Reading an antibody interface with a Mucilaginibacter DUF4139 protein

An aspartate in a target loop lay at the center of this site, ringed by aromatic and polar antibody side chains. The target was a DUF4139 domain-containing protein from Mucilaginibacter, and the binder was an antibody Fv. However plausible, the structures and binding effects described here were computed, not measured.

Target sequence: MKKYLFIALMLISRLCFSQPVDINTRPAFELKLFVSDSNFYKAAMPATSYVIQNKIIQIFPGEEIFIEADIVKDSLVNLKRVSAIVSKKKTLTISFTQISEGKAHKQMELRVSNPFSKNLEYSAQMNLMKQKRWVKTDVLPVRAGIQSFEFWPDVITTMALSDLYLKD

Starting antibody: VH: QVQLQQPGAELVKPGASVKLSCKASGYISPNDTMNWVKQRPGQGLEWIGNVFPFEDYSNYNEKFKNKATLTVDTSSSTAYMQLSSLTSDDSAFYYCVRAYHYVFDYWGQGTLVTVSA VL: EIVMTQAAPSVPVTPGESVSISCRSSKSLVDFFGEIYLNWFLQRPGQSPQLLIYRNDNRASGVPDRFSGSGSETAFTLRTSRVEAEDVGVYYCMQYEGKPHTFGSGTKLELK

In silico complex, binder last:
């Protein structure tokens, strides 16, 4: 009895000192993007949120993420990054990829799935490698129940999606 | 280098419709938009709406959604705006404008629409 | 809808003077990342509008460096440091933080 209690207390104390996993925080990483055959972009990225303030979705090249949302008056609210699709009727899948030919940049691709029965509208901003600034860009709505594809010729280091809204 | 070609003028009668064209030349990316802007003579500018060049999708200023219909013919790189039920209030210059990332950098020369009996 | 106000309908100028043109918005034009969604245009007599400044402080291609934009939140300024005769016309600000995109009423720069 006392032996097993002591072992259990030691195991509990090790669990108490472990940092909890925060699935909304991506760890620090090195972003590497092709530019041309002899050049690439490289930057050390700090740990950052997948969802900022429960309303802004941030995605880096090479990522595929799942975002659950609640619907209030056709607005997507309480955006939450999840590690797998559990509620498929309220979970968006978003992926962002660099498309290259060898080591030469060709385009960036954003894919957005819309699990809802209405068209999904959203605002998009992109951080341009050359300008090192955020710029707003036009995107098409994602048709109800469909996945959409958006392409840009720019080298884009980060995409931000916000103001997500359902419309007939 | 983008260039936008519009006819110079249209004379139309009240109650009729007119379809204005804007032919683009030069490189147009999928995320560009073709925007339409109204200017009455001697007055300011009003954004009417836009259309995507490779998709038949349009956004409208609510003020104009029952007046203007925006379309695109991708095979000819031509954007169109149809104005319906014309009145004297519709007499104006109408500009088409290419925007790349909301940078409204290329403007057509405008079409003067005159609504007169 | 975001209302854009240019309080001065005209500004008389002498060539070589520095002038400032003001524009105010009914709502902040600054996004979460600190970027400002404001453009400036010049419409010379008999011409279509021409882009001068985009994203508040970026000169468009071919625009002389005597033009600059500044401001934040709801108050914005276009400045030209040495007015030339070719600068005569109507200056418009435009916001694109939201749809519909809206323009100020314009400020006419006139020679004295």
């Amino acid at each position: 009895m006392k032996k097993y209690l002591f072992i259990a207390l030691m195991l509990i104390s090790r669990l108490c000192f472990s940092q909890p996993v925060d699935i909304n925080t991506r760890p620090a990483f090195e972003l590497k993007l092709f530019v041309s055959d002899s050049n690439f972009y490289k930057a050390a990225m700090p740990a950052t949120s997948y969802v900022i303030q429960n309303k802004i979705i941030q995605i880096f090249p090479g990522e595929e993420i799942f975002i659950e949302a609640d619907i209030v008056k056709d607005s997507l609210v309480n955006l939450k990054r999840v590690s797998a699709i559990v509620s498929k009727k309220k979970t968006l899948t978003i992926s962002f990829t660099q498309i290259s030919e060898g080591k030469a940049h060709k385009q960036m691709e954003l894919r957005v799935s819309n699990p809802f029965s209405k068209n999904l509208e959203y605002s998009a901003q992109m951080n341009l490698m050359k300008q090192k600034r955020w710029v707003k860009t036009d995107v098409l709505p994602v048709r109800a129940g469909i996945q959409s594809f958006e392409f840009w010729p720019d080298v884009i280091t980060t995409m931000a999606l916000s103001d997500l809204y359902l419309k007939d | 280098q983008v260039q936008l070609q519009q006819p110079g003028a249209e004379l139309v009668k009240p109650g009729a419709s007119v379809k204005l064209s804007c032919k683009a030349s030069g490189y147009i990316s999928p995320n560009d938009t073709m925007n339409w802007v109204k200017q009455r003579p001697g007055q300011g500018l009003e954004w009417i709406g836009n259309v995507f060049p490779f998709e038949d999708y349009s956004n409208y200023n609510e003020k104009f959604k029952n007046k203007a219909t925006l379309t695109v013919d991708t095979s000819s790189s031509t954007a169109y705006m149809q104005l319906s039920s014309l009145t004297s209030d519709d007499s104006a210059f109408y500009y088409c404008v290419r925007a790349y990332h909301y940078v409204f950098d290329y403007w057509g020369q405008g079409t003067l629409v005159t609504v007169s009996a | 809808e975001i209302v854009m106000t240019q309080a001065a309908p005209s500004v008389p100028v002498t060539p070589g003077e520095s002038v400032s043109i003001s524009c105010r918005s009914s709502k902040s034009l600054v996004d979460f990342f600190g970027e400002i969604y404001l453009n400036w245009f010049l419409q010379r007599p008999g011409q279509s509008p021409q882009l001068l400044i985009y994203r508040n402080d970026n000169r468009a291609s071919g625009v002389p460096d005597r033009f600059s934009g500044s401001g934040s939140e709801t108050a914005f300024t276009l400045r030209t440091s040495r007015v030339e005769a070719e600068d005569v016309g109507v200056y418009y600000c435009m916001q694109y933080e939201g749809k519909p995109h809206t323009f100020g009423s314009g400020t006419k720069l006139e020679l004295k």

H: and L: mark heavy and light chain residues, and target residues have no prefix. Numbering is sequential along each chain. Each mutant was compared with the parent sequence, meaning the best design up to that point.

The first mutant was H:T33->D/H:Y102->D. H:T33 had rested against the central aspartate, D138, while H:Y102 had lain along K136, T137 and D138 and hydrogen-bonded to D138. Predicted affinity fell sharply. No reliable pose emerged, plausibly because the new carboxylates repelled D138.

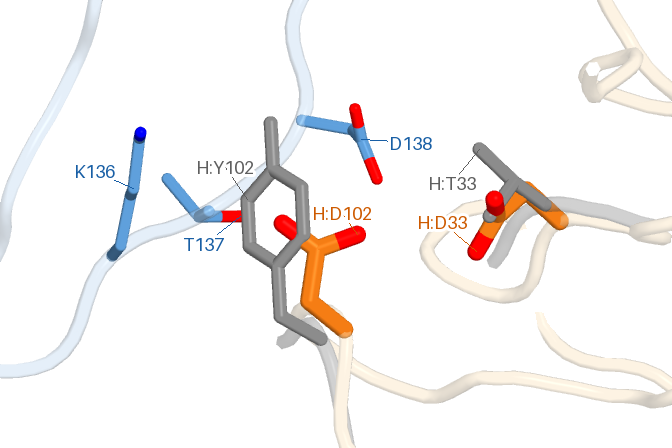
H:T33->D/H:Y102->D is laid onto the parent's pose near K136, T137 and D138, with old side chains gray, new ones orange and target residues blue. Each close-up shows one of several predicted models, with close polar atoms joined by dashes; some don't hold up in repeat predictions, and the text doesn't count them.

In H:N31->Q/L:F33->L, the original asparagine had hydrogen-bonded to E150, W152 and the D138 backbone, and the phenylalanine had touched Q125, W134 and A160. The mutant came out behind in the prediction. Glutamine still touched W152 but bonded only to E150, leucine lost A160, and L:V30 picked up Y4. Either replacement could have been responsible.

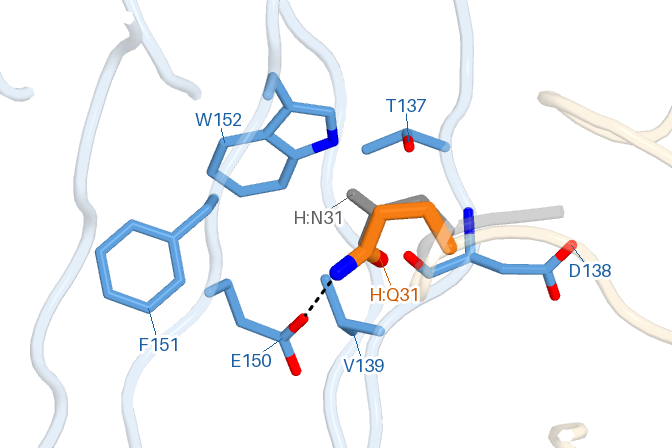
H:N31->Q is shown near D138, E150 and W152.

L:F33->T/L:Y96->E altered the same phenylalanine and a tyrosine that had leaned on K136 and bonded to it through the backbone. The modelled interface deteriorated. Threonine retained only W134, and glutamate kept the backbone bond without the packing. L:Y37 traded its Q125 bond for one to the K136 backbone, and L:E97 gained a salt bridge to K136. These polar gains apparently could not repay the lost aromatic surface.

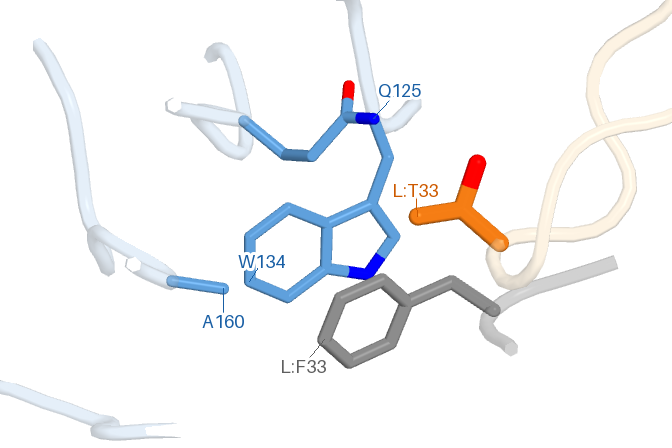
L:F33->T is shown beside Q125, W134 and A160.

H:Y102->E/L:F33->M replaced the ring along K136 to D138 and the ring against Q125, W134 and A160. The pair was expected to hurt badly. Glutamate placed its negative charge near D138, methionine touched only W134, and neighboring bonds to W152 and T137 disappeared. Repulsion from D138 was again a likely contributor.

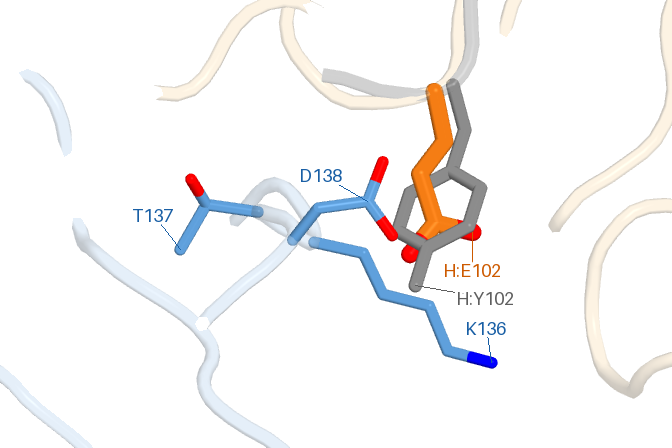
H:Y102->E is shown with K136, T137 and D138.

In H:H101->N/L:Y37->F, the histidine had contacted M126 and V135 and bonded to T137, while the tyrosine had contacted K136 and bonded to Q125. Predicted affinity rose, and this became the parent sequence. Asparagine both touched and bonded to T137, and phenylalanine stayed against K136. The contacts did not readily explain the gain, since several vanished, including the H:N31 bond to W152 and the L:K99 salt bridge to D138.

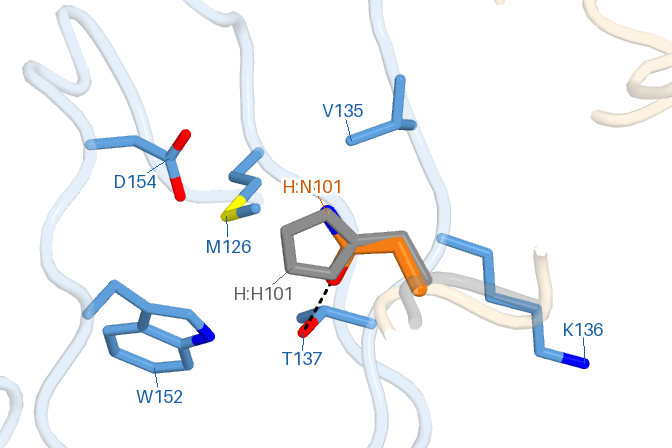
H:H101->N is shown among M126, V135 and T137.

H:N31->Q was then made alone, at an asparagine that touched W152 and bonded to E150 and the D138 backbone. It came out far behind in the prediction, with no dependable pose. Glutamine carries the same amide one carbon farther out, and this parent sequence perhaps could not accommodate the extra reach.

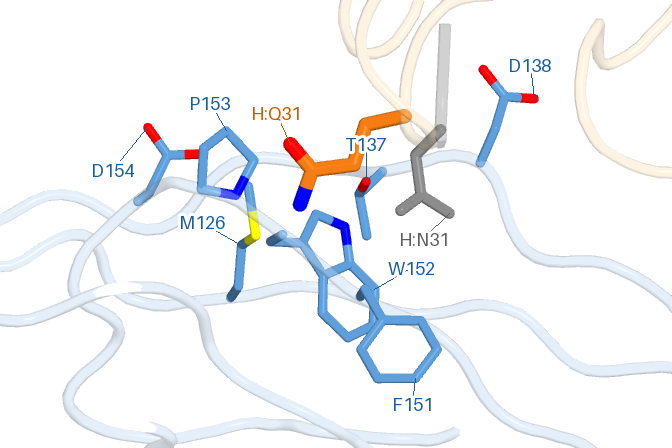
H:N31->Q is laid onto the parent's pose near D138, F151 and W152.

H:N31->Q/L:K99->R changed that asparagine along with a lysine that now only grazed D138. The modelled interface deteriorated severely. The pose shifted, and neither new residue held a lasting contact with the target. Arginine, although able to pair with aspartate, evidently offered no rescue.

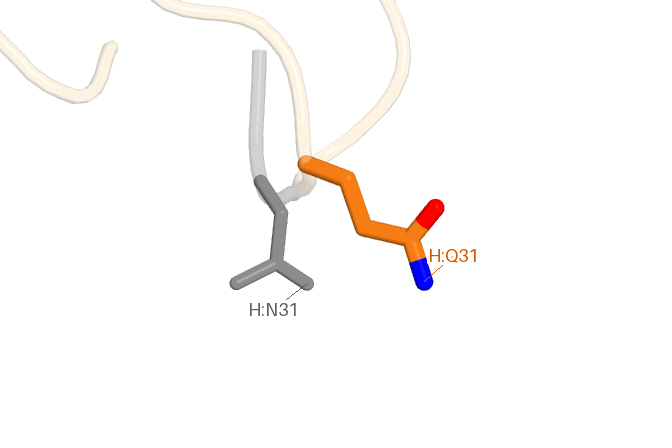
H:N31->Q is shown with the old binder laid onto the new pose and no target residue close enough to draw.

H:E55->Y replaced a glutamate that had rested on L140. The modelled interface improved, and the replacement was carried forward. Tyrosine kept L140, reached E150 and hydrogen-bonded to the F151 backbone. Elsewhere H:P30 met F151, H:Y100 met P153, and L:K99 regained its salt bridge. The ring probably suited the leucine better, while also removing a negative charge near E150 and supplying a well-placed hydroxyl.

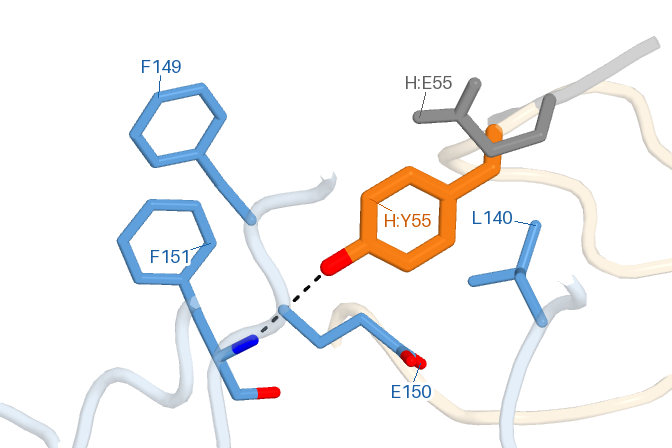
H:E55->Y is shown with L140, E150 and F151.

In L:F32->I/L:N58->D, the phenylalanine had covered I52 and I56, and the asparagine had just brushed R133. Predicted affinity was essentially unchanged, so the parent sequence stayed. Isoleucine lost I52, while aspartate formed a salt bridge with R133. The loss and gain may have cancelled, or both may have mattered little.

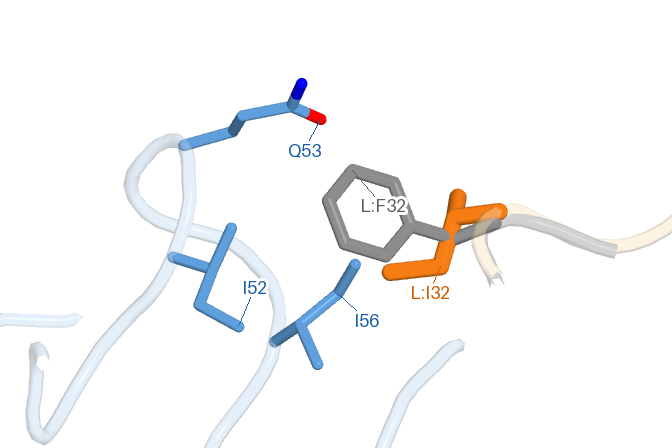
L:F32->I is shown beside I52, Q53 and I56.

H:S29->V exchanged a serine lying against P153. The mutant came out about level in the prediction and was not kept. Valine touched the same proline, suggesting that extra hydrophobic bulk had little to offer there.

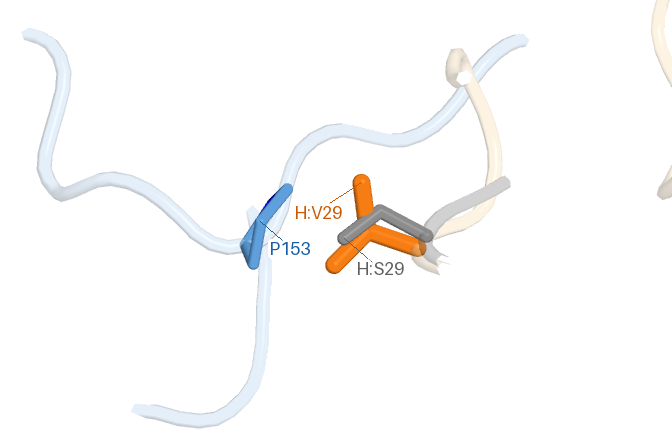
H:S29->V is shown next to P153.

H:N31->Y put a ring in place of the amide that had bonded to E150 and the D138 backbone beside W152. It was expected to hurt. Tyrosine lay against F151, W152 and P153 but made neither bond, and H:S29, H:P30 and H:F52 lost their respective contacts with P153, F151 and V139. Its bulk seemed to disturb the neighbors without replacing the amide's polar role.

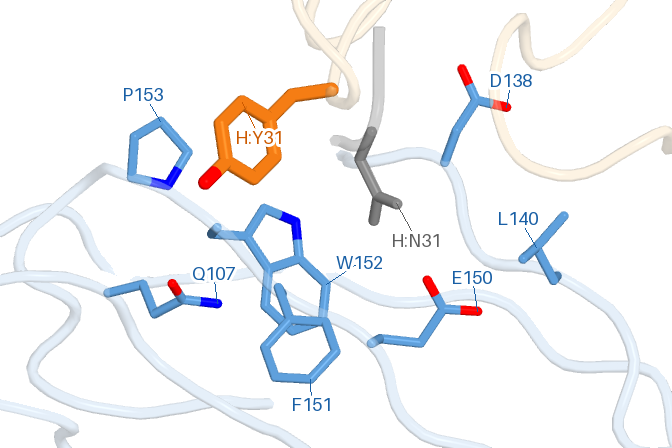
H:N31->Y is shown among D138, E150, F151, W152 and P153.

H:N31->Q/H:Y102->F lengthened that same amide side chain and removed the hydroxyl from the tyrosine that had bonded to D138. The mutant came out ahead in the prediction and became the parent sequence. Glutamine preserved the asparagine's contacts, including the D138 backbone bond. Phenylalanine stayed along K136, T137 and D138 without a hydrogen bond, and L:E97 lost its backbone bond to K136.

Earlier mutants with this glutamine had all fallen behind, so its fit probably depended on its surroundings, which now included H:Y55 and H:F102. The contacts showed no clear source for the gain, and neither replacement could be credited alone.

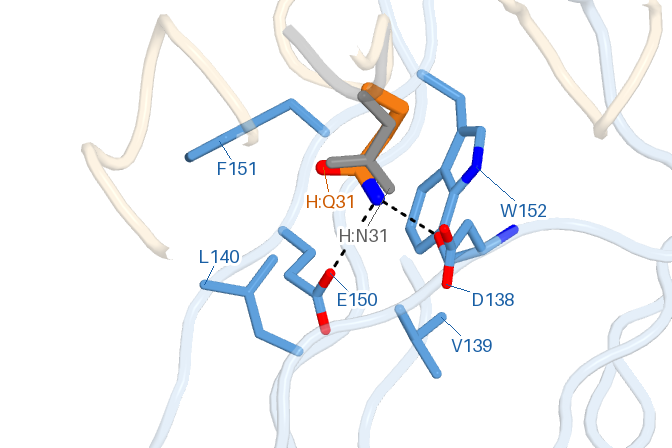
H:N31->Q is shown with D138, L140, E150 and W152.

In H:P30->K/H:N101->Y, the proline had touched F151 and the asparagine had bonded to T137. Predicted affinity fell. Lysine bonded to Q107, and tyrosine spread over M126, V135, T137 and W152 and bonded to D154. However, H:Q31 switched from the D138 backbone to that of F151, and H:N50 lost a bond to D138. The broader contact may have cost the antibody its hold on the central loop.

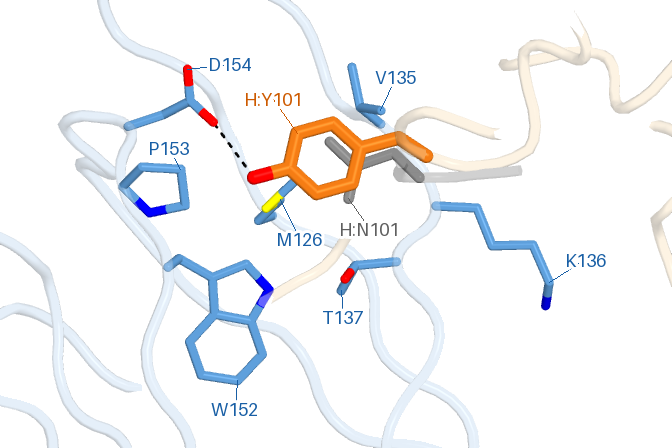
H:N101->Y is shown among M126, V135, T137, W152 and D154.

H:N101->Q extended the asparagine bonded to T137 by one carbon. The modelled interface deteriorated. Glutamine left T137 for M126 and a bond to D154, H:Q31 and H:N50 again lost their D138 bonds, and H:F52 lost V139. As with tyrosine, reaching toward D154 appeared to loosen the fit around D138.

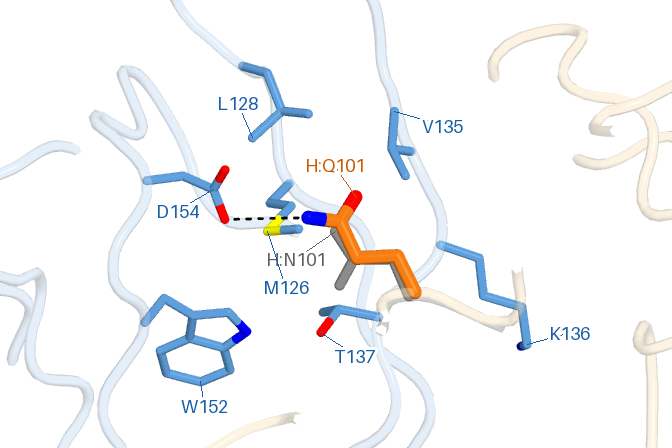
H:N101->Q is shown near M126, T137 and D154.

The best design overall carried H:N31->Q/H:E55->Y/H:H101->N/H:Y102->F/L:Y37->F. It came out far ahead of the starting antibody in the prediction, with a confidently modelled interface.

Final antibody: VH: QVQLQQPGAELVKPGASVKLSCKASGYISPQDTMNWVKQRPGQGLEWIGNVFPFYDYSNYNEKFKNKATLTVDTSSSTAYMQLSSLTSDDSAFYYCVRAYNFVFDYWGQGTLVTVSA VL: EIVMTQAAPSVPVTPGESVSISCRSSKSLVDFFGEIFLNWFLQRPGQSPQLLIYRNDNRASGVPDRFSGSGSETAFTLRTSRVEAEDVGVYYCMQYEGKPHTFGSGTKLELK

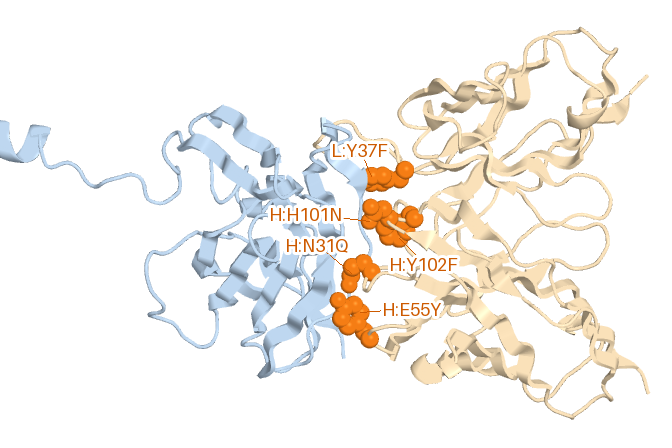
The whole final complex is shown with the target pale blue, the binder pale orange and side chains that differ from the start as orange spheres.

The predictions favored a binder that enclosed K136 to L140 with aromatic rings and precisely placed amides. The clearest single gain was tyrosine at H:55, spanning L140, E150 and the F151 backbone. H:101 favored a short asparagine bonded to T137, and H:31 an amide reaching E150 and the D138 backbone, with glutamine favored only alongside H:Y55 and H:F102. Phenylalanine suited H:102 and L:37, though each arrived with another replacement. The best design also kept rings at H:52, H:57, H:100, L:33 and L:96, acids facing R133, and a lysine facing D138.

The predictions disfavored mutants that put acids beside D138, removed the ring at L:33, placed tyrosine at H:31 or extended H:101 toward D154. Added contacts were not expected to help when they came at the expense of the amide hydrogen bonds to D138.